# Reading a nanobody interface on a cysteine methyltransferase, swap by swap

The surface this nanobody covered was a patch of helices and loops on a cysteine methyltransferase from Gammaproteobacteria, where leucines and prolines lay among charged side chains. All structures and binding effects here were computed, and none should be taken as an experimental finding.

Target sequence: MSEQHARVHAALRRIPAGRVVSYGQLAAQAGIPRGARVAVAALRSAPDDAELPWHRVLRADGRIGFPPDHPLHGEQRLRLQNEGVVVVDGRVSMSRYRADDRPANSLLLPAVDDP

Starting nanobody: QVQLVESGGGLVQPGGSLRLSCAASGFTFSSFNMYWVRQPPGKGLEWVSGINGDSSITIYADSVEGRFTIIRDNDKKMVYLQMTSLKTEDTAVYYCAKGVNSIKSLGKMYEGQGTQVTVSS

Here is the predicted structure of the unmutated complex.
């Protein structure tokens, strides 16, 4: 697992239940600017036993990142609703549910430390 | 080994009712969301309904809401789909699906052979 993927996973674990982020926000919190595609790859490669809260990650406009007919669309929707997040037509209100108490790499996180 | 065995399909007239069953084994049943998906003739899979571990949340595709009810029995490790007001458009092979812990495990959601539902006058 790459160093960038490990940082994405660590950032994801810090997102509390009932809150969501976009892929770009997750990447920024992992210290990877303009890294939304790295965030996608990191989530897709995560093993089962990592038990990452992948369901808390959405598109920037709040849409579930899987098409409505995709098997994981329902899985993400149920996991979100189980945490009290309202999903309407595959969309979550980012203004209501976004986890933004840790802005991108500028507050409590150190500068990006690329090994 | 995860096993999902669907049953209860058959031939039924429009407006009729049918109850599908899914027997699950090989995993901690109550820990996973469970789903029904279907494959209409000549088309891809579409999800139909889902239920969380303690049955506190159910979800339905718009096309079946109000007509289908998903039910689970954690003691018997069973999932059911109660179908009413059936339409010819509901004709499909119906599959039971198990939730997964990672995106990587998508292919492990479907383990059963499915059960055929045919709605025809």
């Amino acid at each position: 697992m790459s160093e960038q993927h490990a940082r994405v996973h660590a950032a994801l674990r810090r997102i509390p239940a009932g809150r969501v982020v976009s892929y770009g926000q997750l990447a920024a919190q992992a210290g990877i600017p303009r890294g939304a595609r790295v965030a996608v790859a990191a989530l897709r490669s995560a093993p089962d036993d990592a038990e990452l809260p992948w369901h808390r990650v959405l598109r920037a406009d709040g849409r579930i990142g899987f098409p409505p007919d995709h098997p994981l669309h329902g899985e993400q929707r149920l996991r979100l609703q189980n945490e009290g997040v309202v999903v309407v037509d595959g969309r979550v209100s980012m203004s209501r549910y976004r986890a933004d108490d840790r802005p991108a790499n500028s507050l409590l996180l150190p500068a990006v430390d690329d090994p | 080994q995860v096993q999902l065995v669907e049953s209860g399909g058959g031939l039924v007239q429009p407006g009729g009712s049918l109850r599908l069953s899914c027997a699950a084994s090989g995993f901690t049943f109550s820990s996973f969301n469970m789903y029904w998906v279907r494959q209409p003739p000549g088309k891809g899979l579409e999800w139909v309904s889902g239920i969380n571990g303690d049955s506190s949340i159910t979800i339905y595709a718009d096309s079946v809401e109000g007509r289908f009810t998903i039910i689970r029995d954690n003691d018997k490790k069973m999932v059911y789909l109660q179908m009413t007001s059936l339409k010819t458009e509901d004709t499909a092979v119906y599959y039971c699906a198990k939730g997964v812990n990672s995106i990587k495990s998508l292919g492990k959601m479907y383990e059963g052979q499915g059960t055929q539902v045919t709605v025809s006058s």

Numbering is sequential along each chain, with no antibody scheme applied. Each variant was made from the best design at that point, called the parent.

## 1. S102K

Binder Ser102, in the CDR3 loop, hydrogen-bonded to target Asp48 through its backbone and side chain. The model output for S102K was severely impaired binding.

Lys102 formed a salt bridge with Asp48, but the serine's hydrogen bonds disappeared, as did the one from binder Ser105. A charge pair apparently could not replace a close-fitting polar network.

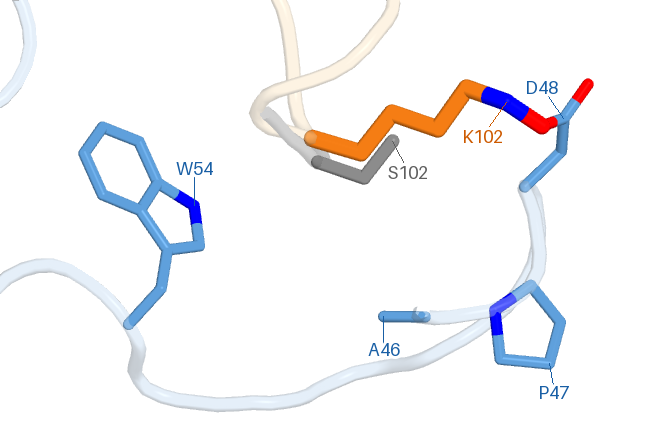
S102K near target Ala46, Pro47, Asp48 and Trp54, with the old side chain gray, the new one orange and target residues blue. In every panel, a dashed line is a polar contact in that particular model; a bond that most other predictions lack is treated as absent in the text.

## 2. S102L

S102L put a hydrophobic side chain in place of the same serine that held target Asp48. With this swap, predicted affinity fell.

Leu102 rested against Asp48 without hydrogen-bonding to it, and binder Ser105 again lost its bond. New contacts from binder Lys104 did not compensate, suggesting that position 102 suited a small polar residue.

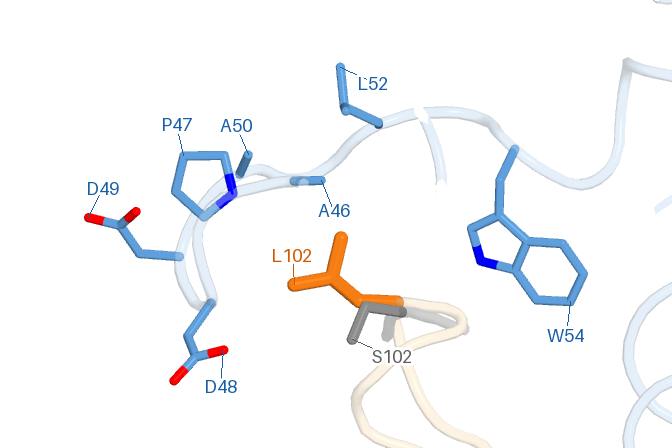
S102L beside the target stretch from Ala46 to Ala50, with Leu52 and Trp54.

## 3. N101P

Binder Asn101, also in CDR3, lay against target Asp48 and made a backbone hydrogen bond to target Trp54. For the N101P variant, computed affinity stayed about level with the parent, which was retained.

Proline preserved those contacts, although binder Ser102 lost its backbone bond to Asp48. The asparagine side chain seemed dispensable.

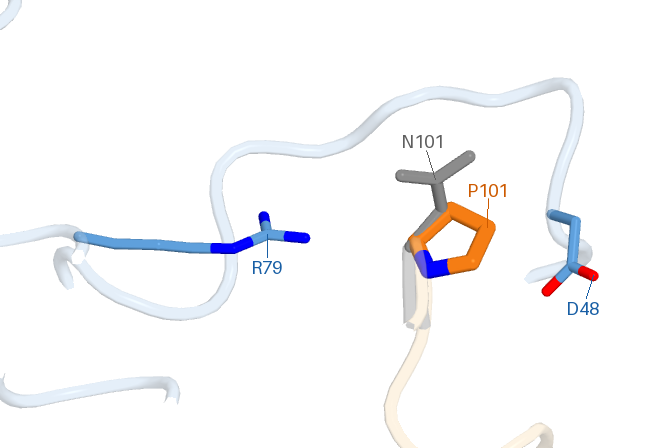
N101P with target Asp48 and Arg79.

## 4. L106V

Binder Leu106, further along CDR3, touched target His70, Pro71 and Leu72. L106V probably improved binding, according to the model, and this variant became the parent.

Val106 kept Pro71 and Leu72 but gave up His70, while binder Lys104 gained contact with target Ala46. The shorter side chain may have let the loop settle more comfortably.

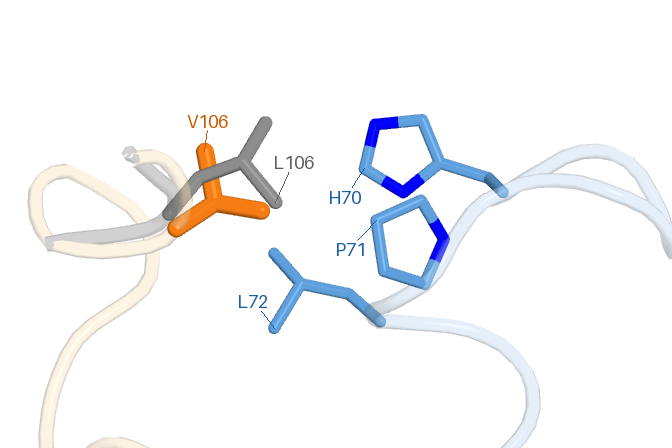
L106V with target His70, Pro71 and Leu72.

## 5. Y35F and Y110M

Binder Tyr35 sat against target Gly74, Glu75 and Leu78, hydrogen-bonding to Glu75, while binder Tyr110 touched target Pro71. For Y35F with Y110M, the model returned improved binding, and both swaps were carried forward.

Phe35 kept the packing without the hydrogen bonds, and Met110 only grazed Pro71. Binder Asn52 and Met109 gained contacts with target Leu78 and Leu72, respectively. Better nonpolar packing may have helped, but neither swap could be credited alone.

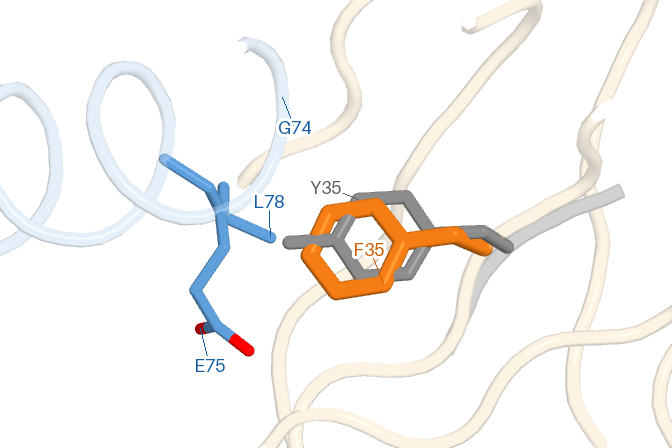
Y35F with target Gly74, Glu75 and Leu78.

## 6. N52T

N52T modified CDR2, where binder Asn52 touched target Leu78 and hydrogen-bonded to target Asn82. Predicted affinity held roughly steady, and the parent stayed.

Thr52 kept only the Leu78 contact, and binder Ile57 lost touch with target Gln81. The bond to Asn82 was probably worth little.

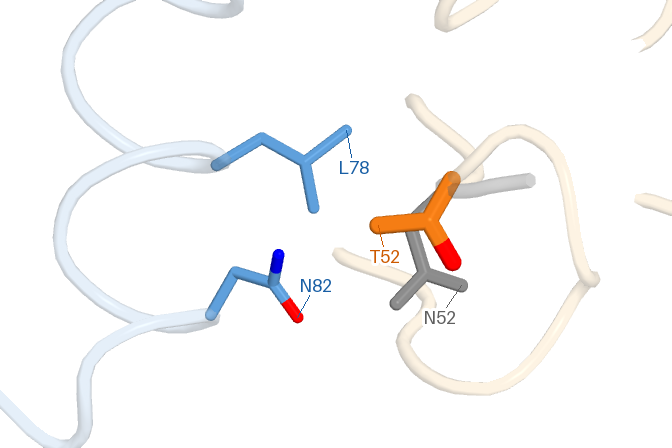
N52T with target Leu78 and Asn82.

## 7. N33W

Binder Asn33, in CDR1, hydrogen-bonded to target Glu75 and lay against target Leu78. For the N33W variant, modelled affinity fell far below the parent's.

Trp33 met target Arg79 instead, and binder Asn52 lost its hold on target Leu78 and Asn82. The bulky indole likely forced the nanobody to sit differently, besides removing a useful polar contact.

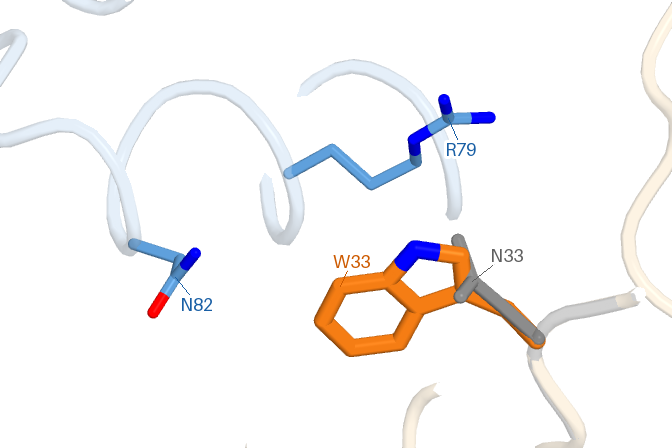
N33W with target Arg79 and Asn82, the old binder overlaid on the new pose.

## 8. V106L and M109Q

Binder Val106 and Met109 both contacted target Pro71 and Leu72. Together, V106L and M109Q were predicted to impair binding severely.

Leu106 touched target His70 and Leu72, Gln109 made only glancing contact, and binder Ser102 lost its backbone bond to target Asp48. Restoring leucine undid an earlier gain, and a polar amide plausibly suited this nonpolar patch poorly, but their shares of the loss could not be separated.

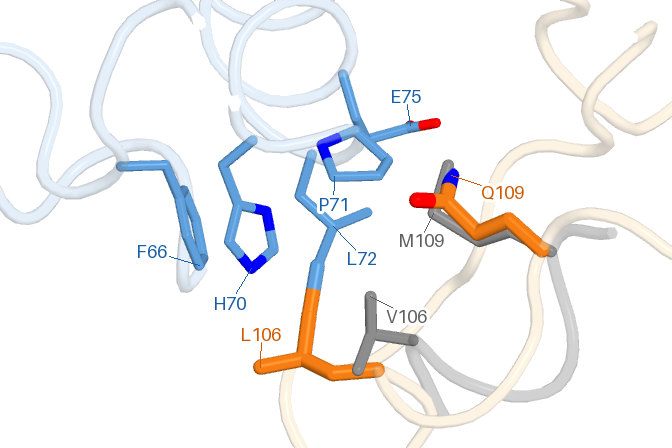
V106L and M109Q with target Phe66, His70, Pro71, Leu72 and Glu75.

## 9. F35Y and K104S

Binder Phe35 rested on target Gly74, Glu75 and Leu78, while binder Lys104 skimmed target Arg44, Ser45 and Ala46. The model output for F35Y with K104S was impaired binding.

Tyr35 regained a hydrogen bond to Glu75, and Ser104 made one to the Ala46 backbone. Burying polar groups costs their bonds to water, which might explain why these additions did not pay. Either swap could have been responsible.

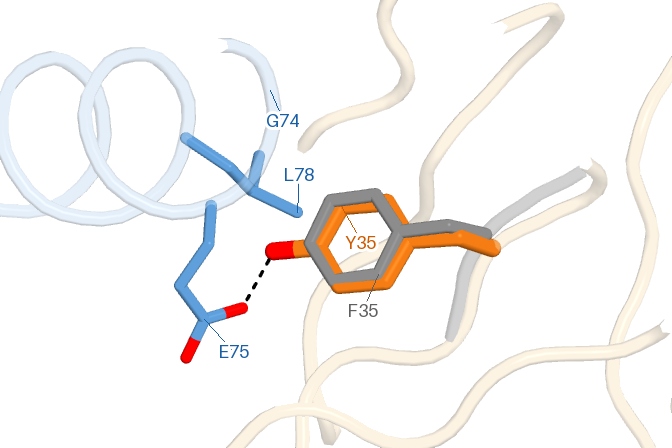
F35Y with target Gly74, Glu75 and Leu78.

## 10. F35M

F35M changed only the binder phenylalanine facing target Gly74, Glu75 and Leu78. Predicted affinity rose, making this variant the parent.

Met35 kept Gly74 and Glu75 but released Leu78. Binder Asn33 gained packing against Glu75, binder Trp47 reached target Pro71, and binder Asn101 hydrogen-bonded to target Arg79. A flexible nonpolar chain probably fitted against the helix better than a rigid ring, letting its neighbours close in.

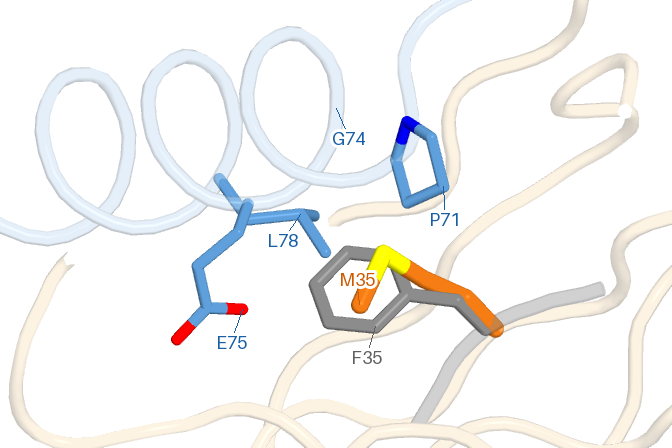
F35M with target Pro71, Gly74, Glu75 and Leu78.

## 11. N52L

In this parent, binder Asn52 hydrogen-bonded to target Asn82. For the N52L variant, expected affinity stayed about level, and the swap was not kept.

Leu52 traded the bond for packing against target Leu78 and Asn82. As with threonine, the position appeared tolerant of different chemistry.

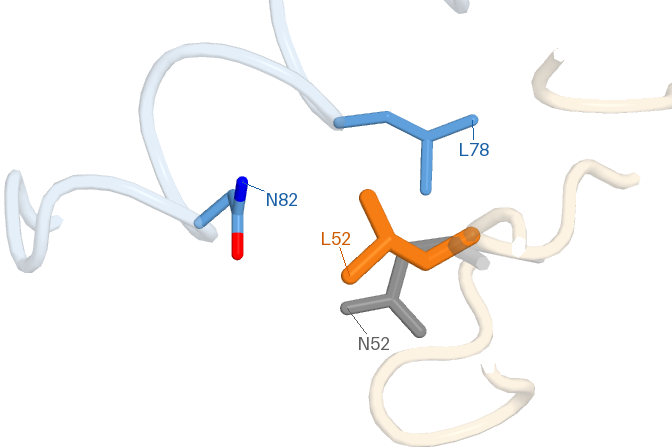
N52L with target Leu78 and Asn82.

## 12. G50Y

Binder Gly50, on the strand leading into CDR2, scarcely reached target Leu78. G50Y probably impaired binding greatly, going by the model.

Tyr50 hydrogen-bonded to the backbone of target Pro71 and covered target Gly74 and Glu75. However, binder Met35 lost those same partners, and binder Val37 lost Pro71. The ring seemed to displace existing packing.

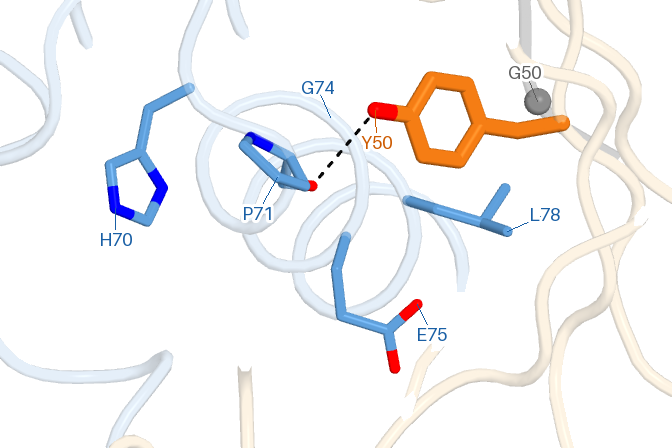
G50Y with target His70, Pro71, Gly74, Glu75 and Leu78.

## 13. N101R

Binder Asn101 now hydrogen-bonded to target Arg79, alongside its contacts with target Asp48 and Trp54. For N101R, the model returned essentially unaltered binding, so the parent stood.

Arg101 kept the Asp48 contact and the backbone bond to Trp54, but replaced the Arg79 bond with a close approach of like charges. That this cost so little suggested the side chain mattered less than the backbone.

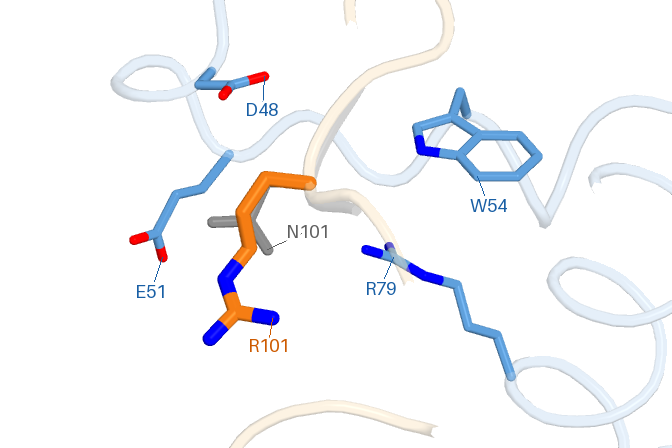
N101R with target Asp48, Glu51, Trp54 and Arg79.

## 14. N101K

N101K replaced the same binder asparagine, which contacted target Asp48, Trp54 and Arg79. Computed affinity held about steady, and asparagine stayed.

Lys101 retained Asp48 and Trp54 and formed a salt bridge with target Glu51. Salt bridges open to water often add little, which may have applied here. Every residue tried at this position preserved the backbone bond to Trp54.

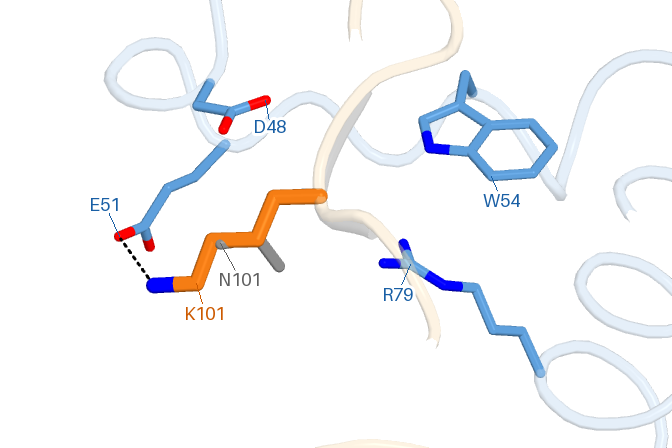
N101K with target Asp48, Glu51, Trp54 and Arg79.

## 15. V100L

Binder Val100, early in CDR3, hydrogen-bonded through its backbone to target Glu75 and Arg79. For the V100L variant, predicted affinity fell relative to the parent.

Leu100 kept those bonds and its neighbours even gained contacts, so the contacts did not explain the loss. Valine's beta branching may have supported the loop's shape.

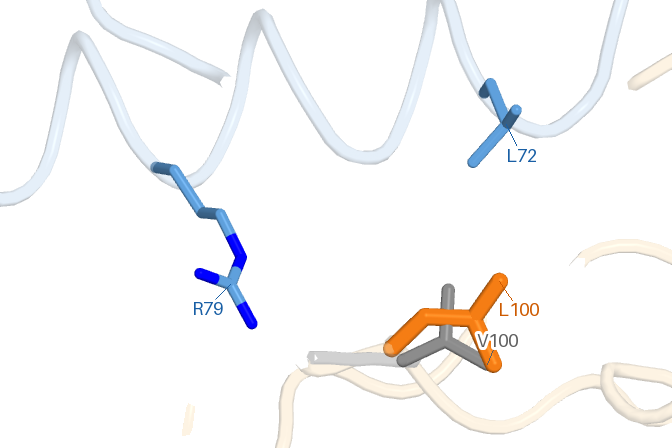
V100L with target Leu72 and Arg79.

## 16. I59L

Binder Ile59, on the strand leaving CDR2, lay along target Gly74, Arg77 and Leu78. I59L was predicted to make little difference to binding and was not carried forward.

Leu59 held Arg77 and Leu78, though both it and binder Met35 lost Gly74. Similar hydrophobic bulk was apparently enough.

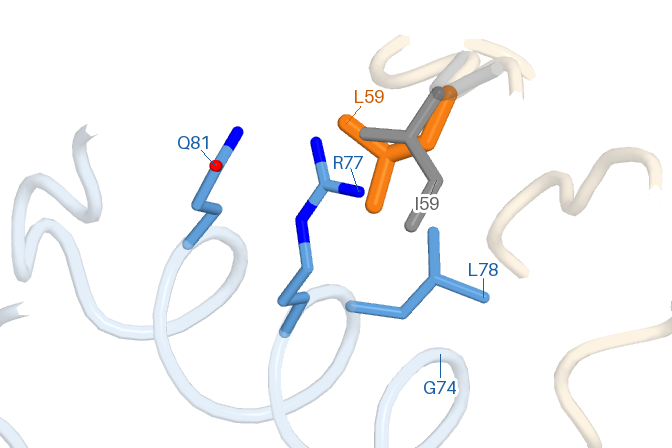
I59L with target Gly74, Arg77, Leu78 and Gln81.

## 17. M109V

Binder Met109, near the end of CDR3, reached target Pro71 and Leu72. The model output for M109V was severely impaired binding.

Val109 merely brushed Pro71, and binder Met35 lost target Gly74. Being hydrophobic seemed insufficient without methionine's reach. The earlier variant carrying glutamine here had also lost this packing, consistent with a need for both length and nonpolar character.

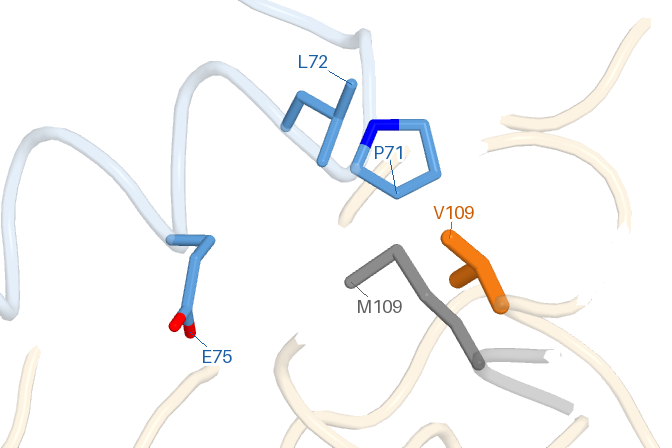
M109V with target Pro71, Leu72 and Glu75.

## What this target wanted from a binder

The best design was variant 10, which differed from the start by Y35M, L106V and Y110M. It was predicted to bind far better than the starting nanobody, and its interface was modelled with confidence.

Final nanobody: QVQLVESGGGLVQPGGSLRLSCAASGFTFSSFNMMWVRQPPGKGLEWVSGINGDSSITIYADSVEGRFTIIRDNDKKMVYLQMTSLKTEDTAVYYCAKGVNSIKSVGKMMEGQGTQVTVSS

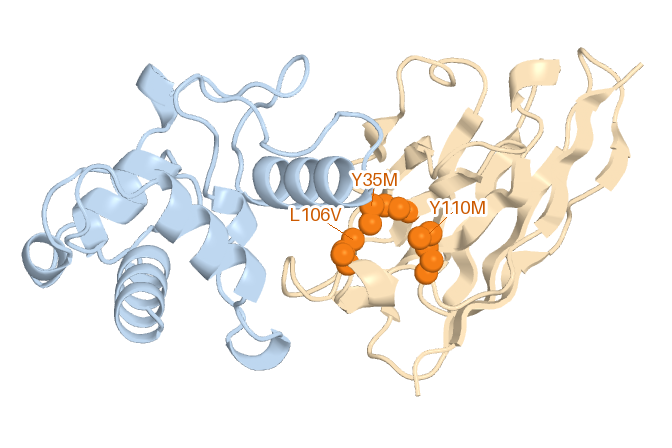
The final complex, with the target pale blue, the binder pale orange and side chains that differ from the start as orange spheres.

Along the target helix from Gly74 to Asn82, the predictions favored a compact polar Asn33, a flexible nonpolar Met35 and an aliphatic residue at binder position 59. Large aromatics at binder positions 33 and 50 were strongly disfavored.

Around target Asp48, they favored the binder's small, hydrogen-bonding Ser102, supported by Ser105. Binder Ile103 sat against target Leu43, Arg44, Trp54 and Phe66, although neither it nor Ser105 was varied. Valine was preferred to leucine at binder position 100.

At target Pro71 and Leu72, the preferred binder pairing was a short Val106 with a long, nonpolar Met109. Binder positions 52 and 101 accepted varied side chains without gain. Overall, the predictions favored preserving the Asp48 network and close nonpolar fit, and avoiding new hydrogen bonds or salt bridges that came at their expense.